The starting design is an antibody Fv directed at a transglycosylase SLT domain-containing protein, and it sits on the target mainly through its heavy chain.

Target sequence: MPAPLLACVLAAAIRYDIPPRVFPTIWEVERGANGVVHRNADGSSDLGLMQINTRWVSVISKITHMPAVQTAARLVSDGCFNVAASAVVLRTYLDETHGDLMQAIGDYHSHTHGLNEDYQKKILEQARRLFPTPPAQ

Starting design: VH: QVQLVESGGGVVQPGRSLRLSCAASGFTIRKAAMHWVRQTTGKGLEWVAIIRRYVDIKYYADSVKGRLTISRDNSKNTLYLQMNSLRVEDTALYYCAREPYETTSGTVTDGIWGQGTMVTVSS VL: DIQMTQSPSTLSASVGDRVTITCRASQSVSNNLAWYQQKPGKAPNLLIYKASTLQSGVPSRFSGSGSGTEFTLTISSLQPDDFATYYCQQYNNGYTFGQGTRVEIK

Predicted starting complex, target first:
């Protein structure tokens, strides 16, 4: 995780009650960056640093009181805005999974069962490499 | 000293509006998922609406969609239920409730309910 | 659209009895199941969440078990304070209460 973004990660983690180690771990698996857009097979796209799927643009638009086009553009170009948006996504899935962190992280990537499980395996591999002790629950 | 206190109930005619309030004390309302649940005379519990932790993502029961709106004012630590186009079927005791949750530090926060506020819709 | 069915609807028991209440879901709810106790004139009170986790301050005579579609609340030795109505609630997809089970003195 680039050092200038660590302050944004810690702020987002505190604001949304997310384990802070989740952000650099997802970033290592997603390999996103400012300006990066990946087109998905279903016609959606993954935007920017944390690879926020375009399905979230309407939610972030409502929370930030910004037009959807402007929200999507900021997700692509603004790493700290993107990190804050990823915290909203993670909080939503954490609440839906009732605190099941690994399932919520899988849902961040895909609700398709096989793709979800493959993503969780990649996350565990990166978490063990980046943080020799296991992440908190 | 965690407490939820509902208010704003009363007797109203069908088609009218009412706003329920739920004042929270002893915890920060933004940090919890908050619900409205109603109970009809006689016995049934029916979930009405939720507003999620930290994020104002809202869900409603089909029976109330488009008529009832959940919201919160974090500066007043208060949850609201705006009730429009009221029907006789909306007559119930309305509870607000905090969903239990665990923080990332491992602190467990219990679920709690208020005592309810009565809404009677009669012609 | 998950329906929750409790049985029995009413249960008569004596102090000291082992009481068992069941809750059946119309489709799997994993372990996302809560149990509530409600006494007349009072708000519901959460006893158990995640099917088997006791909320703080809940006496150890209460226990919950089950997963998927079948769940059980057990009171190992009924006390006078336990005469109440009990509700299950699924929170796996939407939020649905069972119809309630009234536990009354025999």
């Amino acid at each position: 995780m680039p050092a200038p973004l660590l302050a944004c990660v810690l702020a987002a983690a505190i604001r949304y009650d997310i384990p802070p180690r989740v952000f650099p771990t997802i970033w290592e698996v997603e390999r996103g960056a400012n300006g990066v857009v990946h087109r998905n097979a279903d016609g959606s796209s993954d935007l920017g640093l944390m690879q926020i799927n375009t399905r979230w643009v309407s939610v972030i638009s409502k929370i930030t009181h910004m037009p959807a086009v402007q929200t999507a553009a900021r997700l692509v170009s603004d790493g700290c805005f993107n990190v804050a948006a990823s915290a909203v996504v993670l909080r939503t899935y954490l609440d839906e999974t009732h605190g099941d962190l690994m399932q919520a992280i899988g849902d961040y990537h895909s609700h398709t069962h096989g793709l979800n499980e493959d993503y969780q395996k990649k996350i565990l591999e990166q978490a063990r490499r980046l943080f020799p002790t296991p992440p908190a629950q | 000293q965690v407490q939820l206190v509902e208010s704003g109930g009363g007797v109203v005619q069908p088609g009218r509006s009412l706003r329920l309030s739920c004042a929270a004390s002893g915890f920060t309302i933004r940090k919890a998922a908050m619900h409205w649940v109603r109970q009809t005379t006689g016995k049934g519990l029916e979930w009405v609406a939720i507003i999620r932790r930290y994020v104002d993502i809202k869900y409603y029961a089909d029976s109330v969609k488009g008529r009832l709106t959940i919201s919160r004012d974090n500066s007043k630590n208060t949850l609201y239920l705006q009730m429009n186009s009221l029907r006789v079927e909306d007559t119930a005791l309305y509870y607000c409730a905090r969903e239990p949750y665990e923080t990332t530090s491992g602190t467990v926060t219990d679920g709690i309910w208020g005592q309810g506020t009565m809404v009677t819709v009669s012609s | 659209d998950i329906q929750m069915t409790q049985s029995p609807s009413t249960l008569s028991a004596s102090v000291g009895d082992r009481v068992t209440i069941t809750c059946r879901a119309s489709q799997s709810v994993s372990n996302n199941l809560a149990w509530y106790q409600q006494k007349p004139g009072k708000a519901p009170n959460l006893l158990i969440y995640k099917a088997s986790t006791l909320q703080s301050g809940v006496p150890s005579r209460f226990s919950g078990s089950g997963s998927g579609t079948e769940f059980t609340l057990t009171i190992s030795s009924l006390q006078p304070d336990d005469f109440a109505t009990y509700y299950c609630q699924q929170y796996n997809n939407g939020y649905t209460f069972g119809q309630g089970t009234r536990v009354e003195i025999k």

All structures, and the effect of each replacement, come from computational prediction rather than measurement. Binder residues carry the prefix H: (heavy chain) or L: (light chain), target residues carry none, and numbering is sequential along each chain.

In CDR-H2, H:Tyr54, H:Val55 and H:Ile57 cover a helical surface that includes Tyr16, Val59, Val88 and Arg91. H:Arg53 forms a salt bridge with Asp17 but lies near the like-charged Arg91, and H:Arg30 hydrogen-bonds to the backbone of Arg15 despite their shared charge. H:Thr104 hydrogen-bonds to Asp17 in a target loop, while L:Tyr91 meets His98 in another.

Round 1 concerns H:arginine 30 to phenylalanine with H:tyrosine 54 to phenylalanine. The pair hurts predicted binding, and the starting design remains the current lead. The replacements remove the arginine that bonds to Arg15 and the hydroxyl of a ring lying against Arg15, Tyr16, Asp17 and Arg91. The variant cannot be placed reliably, and neither replacement can be singled out.

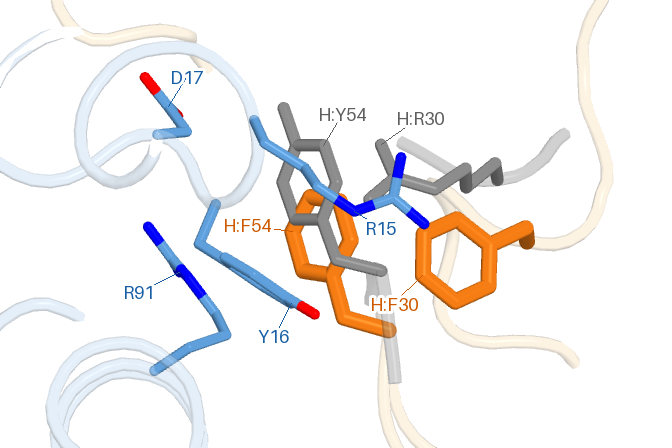
H:tyrosine 54 to phenylalanine and H:arginine 30 to phenylalanine, with old side chains in gray, new ones in orange, and target Arg15, Tyr16, Asp17 and Arg91 in blue. Only one of the repeated predictions is pictured each time, with dashes for its possible hydrogen bonds; some don't hold up in repeat predictions, and the text doesn't count them.

If L:asparagine 32 to arginine and L:tyrosine 91 to histidine go ahead, as in round 2, the current lead is predicted to remain the better binder. Beforehand, L:Asn32 only grazes His98, while L:Tyr91 rests against it and bonds to it through the backbone. More polar or charged neighbours may suit this histidine poorly, but the variant's position is too uncertain to tell.

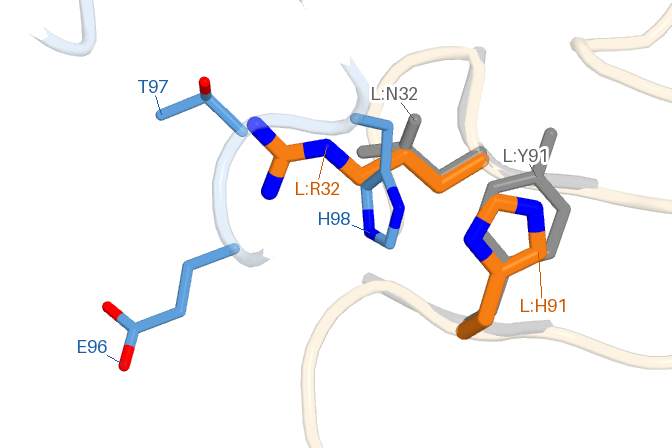
L:asparagine 32 to arginine and L:tyrosine 91 to histidine, laid onto the earlier design's pose beside Glu96, Thr97 and His98.

For the round 3 variant, L:tyrosine 91 to phenylalanine, binding is expected to be stronger than the current lead's, and it is carried forward. Without its hydroxyl, the residue keeps both its packing and its backbone hydrogen bond with His98. L:Lys50 now also touches His98 and bonds to its backbone, which may outweigh the heavy chain's lost packing against Arg15 and Ile63.

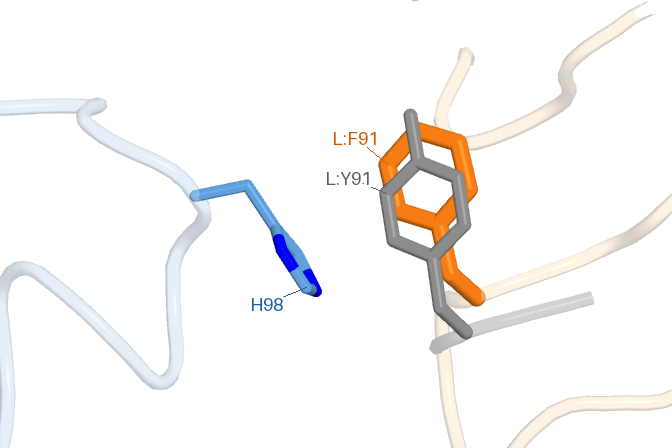
L:tyrosine 91 to phenylalanine beside His98.

What H:arginine 52 to phenylalanine and L:glycine 94 to leucine produce in round 4 is tighter predicted binding, and both are kept. Where the arginine touches only Glu96, the ring spreads across Thr92, Asp95 and Glu96. H:Val55 also reaches Arg91, and H:Glu99 gains a hydrogen bond to His98. L:Leu94 makes no lasting contact but could stiffen its loop, so the credit cannot be divided.

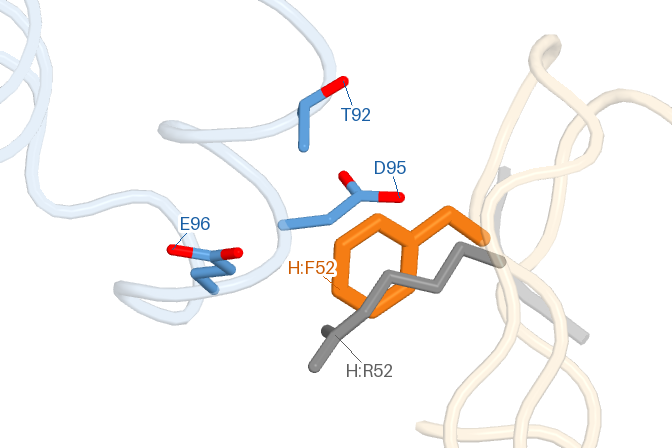
H:arginine 52 to phenylalanine with Thr92, Asp95 and Glu96.

The summary for round 5, H:phenylalanine 52 to glutamine with H:threonine 104 to glutamate, is a large predicted setback. H:Gln52 retains only Asp95. H:Glu104 gives up the threonine's hydrogen bonds to Asp17 and its packing against the loop, plausibly because the carboxylates repel. H:Arg53 also shifts its salt bridge from Asp17 to Asp95. Neither replacement is kept.

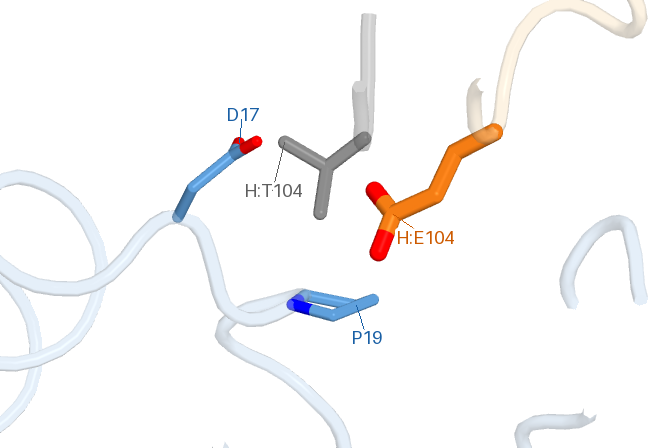
H:threonine 104 to glutamate near Asp17 and Pro19, with the old binder laid onto the new pose.

Round 6 turns to H:phenylalanine 52 to histidine with L:asparagine 32 to tryptophan. The pair greatly harms modelled binding and is dropped. A smaller, more polar ring replaces the one covering Thr92, Asp95 and Glu96, and a bulky indole replaces a side chain that just brushes His98. Lost packing and crowding are both possible, but no dependable arrangement emerges to distinguish them.

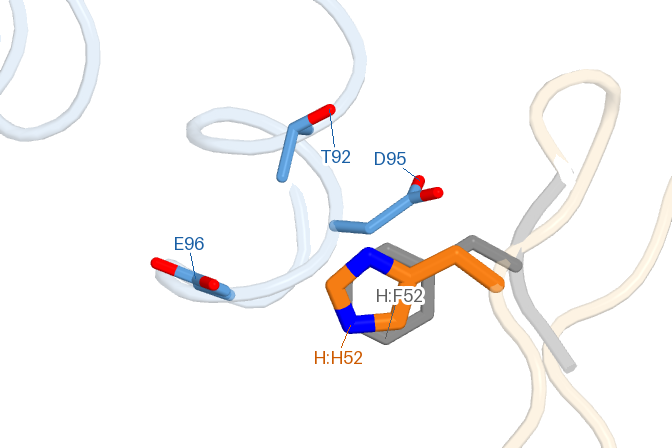
H:phenylalanine 52 to histidine with Thr92, Asp95 and Glu96.

If H:arginine 30 to aspartate and L:serine 30 to lysine are made, as in round 7, the current lead is predicted to be outperformed, so both are retained. H:Asp30 leaves Arg15, giving up a hydrogen bond but ending a like-charge approach. L:Lys30 forms a salt bridge with Asp100, where serine had no stable partner. H:Asp56 pairs with Lys62, H:Arg53 trades Asp17 for Asp95, and H:Phe52 slips off Thr92. Better overall charge matching is a plausible explanation.

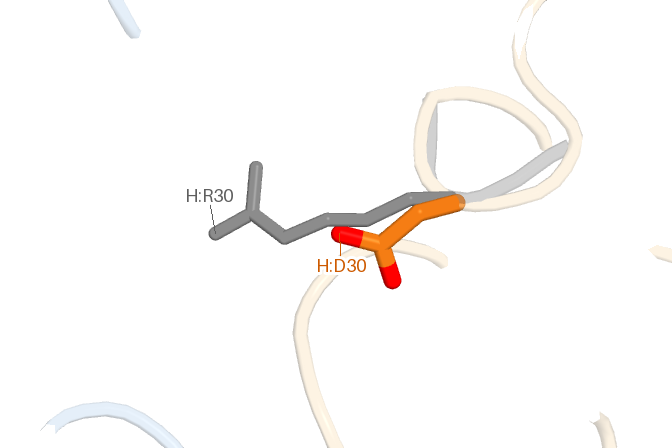
H:arginine 30 to aspartate, with the old binder laid onto the new pose and no target residue close enough to draw.

For round 8, H:tyrosine 54 to tryptophan with H:threonine 104 to serine, expected binding is far weaker than that of the current lead, which stands. Tryptophan still lies against Tyr16 and Arg91. Serine keeps the hydrogen bonds to Asp17 but, lacking threonine's methyl group, loses the packing against Asp17 and Pro19. H:Arg53, H:Ile57 and H:Tyr101 also lose contacts, suggesting a looser fit across the site.

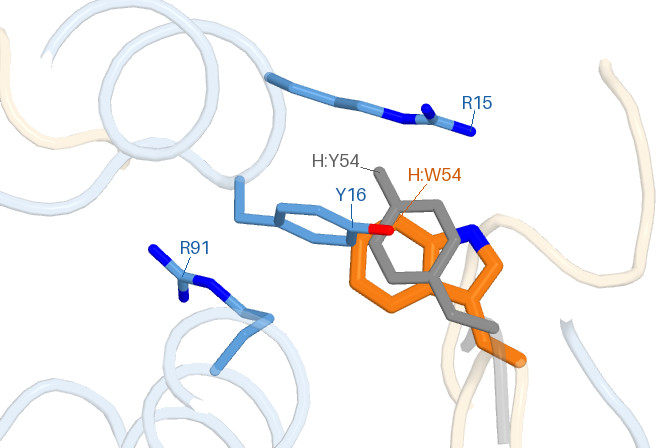
H:tyrosine 54 to tryptophan with Arg15, Tyr16 and Arg91.

What H:tyrosine 59 to methionine yields in round 9 is much weaker computed binding, so the tyrosine stays. H:Tyr59 leans on Glu96 and hydrogen-bonds to it, whereas methionine offers neither a flat ring nor a donor for the carboxylate. The variant has no trustworthy placement, but this lone replacement suggests that the pairing matters.

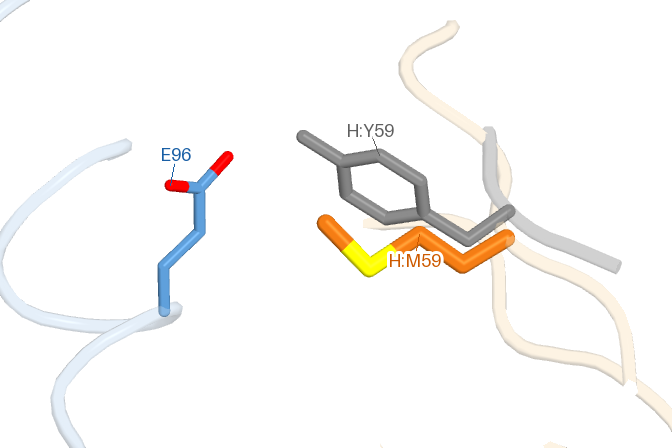
H:tyrosine 59 to methionine beside Glu96.

Round 10, L:lysine 50 to serine, amounts to a large predicted setback and is not adopted. The long lysine side chain lies along His98 and donates a hydrogen bond to its backbone. Serine is probably too short to do either, although the variant's contacts cannot be established.

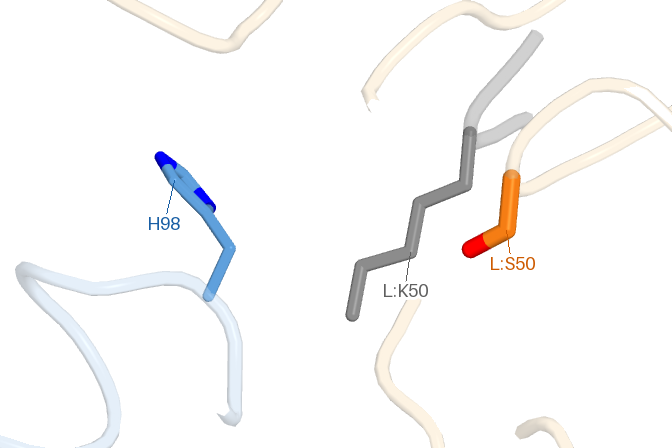
L:lysine 50 to serine beside His98.

Round 11 considers H:tyrosine 101 to serine. It helps predicted binding and joins the current lead. The tyrosine hydrogen-bonds to Asp17 and Arg91 and rests against the latter, while serine makes no persistent contact and nothing is gained elsewhere. The contacts do not explain this result.

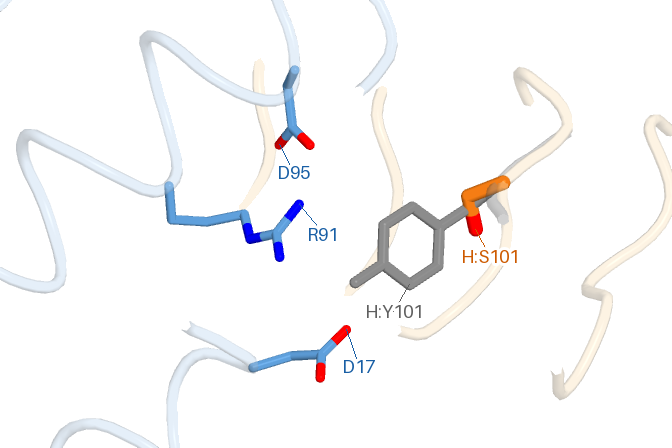
H:tyrosine 101 to serine with Asp17, Arg91 and Asp95.

If H:phenylalanine 52 to lysine and L:phenylalanine 91 to tyrosine go ahead in round 12, the current lead is expected to stay the better binder. Lysine touches Glu96 but not Asp95. L:Tyr91 keeps the phenylalanine's contacts and L:Asn32 gains one with His98, yet that histidine loses its bond to H:Glu99 and its packing with L:Lys50. H:Tyr59 also stops leaning on Glu96. Given round 3, the restored hydroxyl may share in the cost.

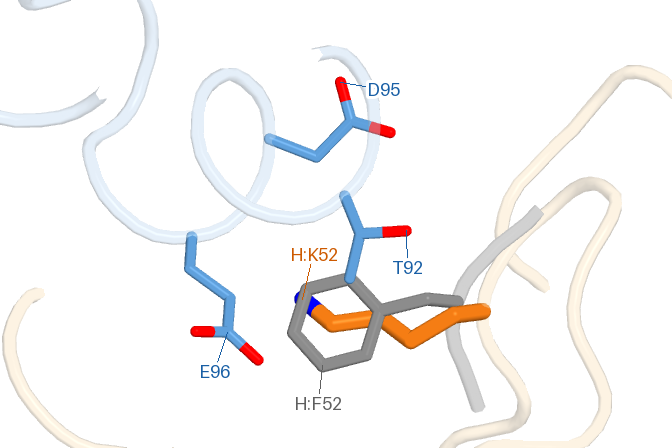
H:phenylalanine 52 to lysine with Thr92, Asp95 and Glu96.

For round 13, H:phenylalanine 52 to lysine with H:tyrosine 54 to isoleucine, binding is expected to be far weaker, and the current lead is unchanged. Lysine exchanges the ring's packing for a salt bridge with Glu96, and isoleucine keeps Tyr16 but loses Arg91. Packing by H:Asp56 on Lys62 and by H:Ile57 on Val59 disappears, as does the H:Glu99 bond to His98. The new charge pair apparently cannot compensate.

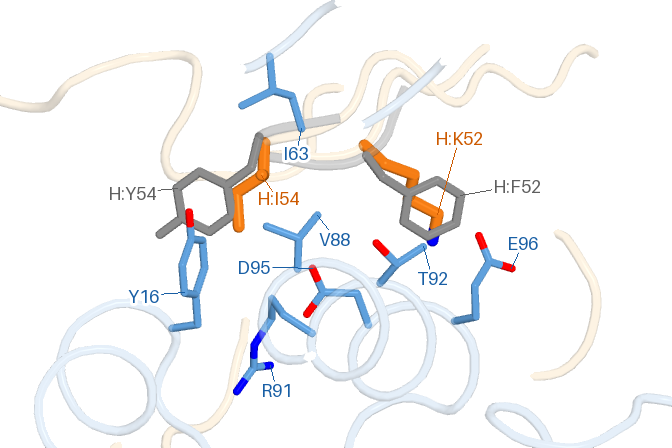
H:tyrosine 54 to isoleucine and H:phenylalanine 52 to lysine, with target residues including Tyr16, Arg91, Asp95 and Glu96.

What L:tyrosine 95 to alanine produces in round 14 is much weaker modelled binding, and it is set aside. The tyrosine sits against His98, whereas alanine's methyl group has no regular contact with the target. H:Asp56 also loses its packing with Lys62. The ring probably helps enclose the histidine.

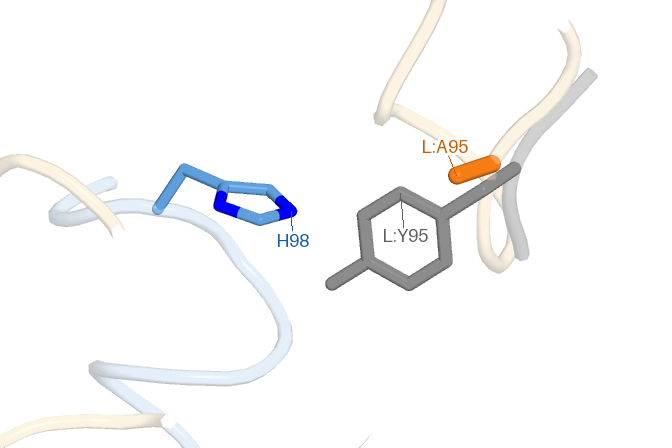
L:tyrosine 95 to alanine beside His98.

The summary for round 15, H:tyrosine 54 to glutamate, is a large predicted setback, so the tyrosine remains. Glutamate gains a salt bridge with Arg15 and a hydrogen bond to Tyr16, but forfeits the ring's packing against Tyr16 and Arg91. H:Lys31 now approaches the like-charged Arg15, and H:Glu99 loses its bond to His98. Polar contacts appear to be a poor substitute for the tyrosine's fit.

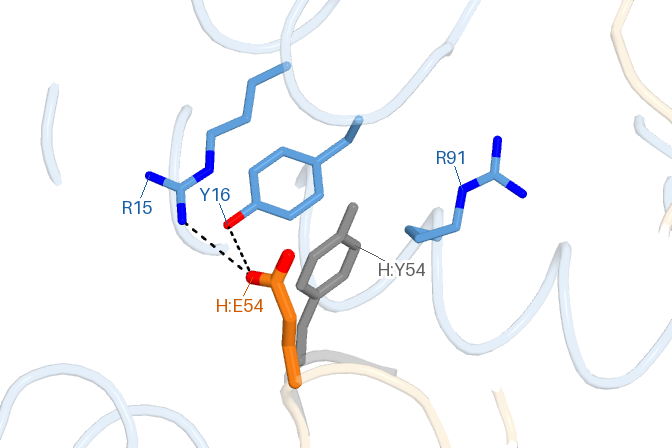
H:tyrosine 54 to glutamate with Arg15, Tyr16 and Arg91.

The best design overall is the one from round 11, which has a confidently modelled interface and is predicted to bind far better than the start. It carries H:Asp30, H:Phe52, H:Ser101, L:Lys30, L:Phe91 and L:Leu94.

Final design: VH: QVQLVESGGGVVQPGRSLRLSCAASGFTIDKAAMHWVRQTTGKGLEWVAIIFRYVDIKYYADSVKGRLTISRDNSKNTLYLQMNSLRVEDTALYYCAREPSETTSGTVTDGIWGQGTMVTVSS VL: DIQMTQSPSTLSASVGDRVTITCRASQSVKNNLAWYQQKPGKAPNLLIYKASTLQSGVPSRFSGSGSGTEFTLTISSLQPDDFATYYCQQFNNLYTFGQGTRVEIK

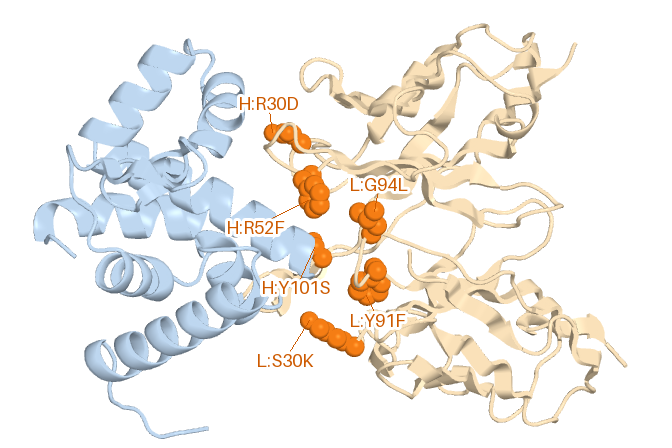
The whole final complex, with the target in pale blue, the binder in pale orange and the side chains that differ from the start as orange spheres.

The predictions favor a binder that covers the target's helices with CDR-H2 and holds the loop residues Asp17 and His98. On the helices, they favor phenylalanine at H:52 against Asp95 and Glu96, tyrosine at H:54 against Tyr16 and Arg91, and a hydrogen-bonding tyrosine at H:59 for Glu96, although H:52 is only ever varied alongside another position. H:Val55 and H:Ile57 supply nonpolar contact around Val59, while H:Arg53 and H:Asp56 pair with Asp95 and Lys62; these positions are never varied.

At the loops, the predictions favor threonine at H:104, which both bonds to Asp17 and touches Pro19. His98 is best surrounded by a long donor at L:50, phenylalanine rather than tyrosine at L:91, an aromatic ring at L:95 and a hydrogen bond from H:Glu99. Serine is preferred to tyrosine at H:101, despite making less contact.

The predictions argue against shortening L:Lys50 or L:Tyr95, and against trading the CDR-H2 rings for charged side chains, even when a salt bridge results. More tentatively, since the evidence comes from paired replacements, they disfavor an acid facing Asp17 or an arginine beside Arg15.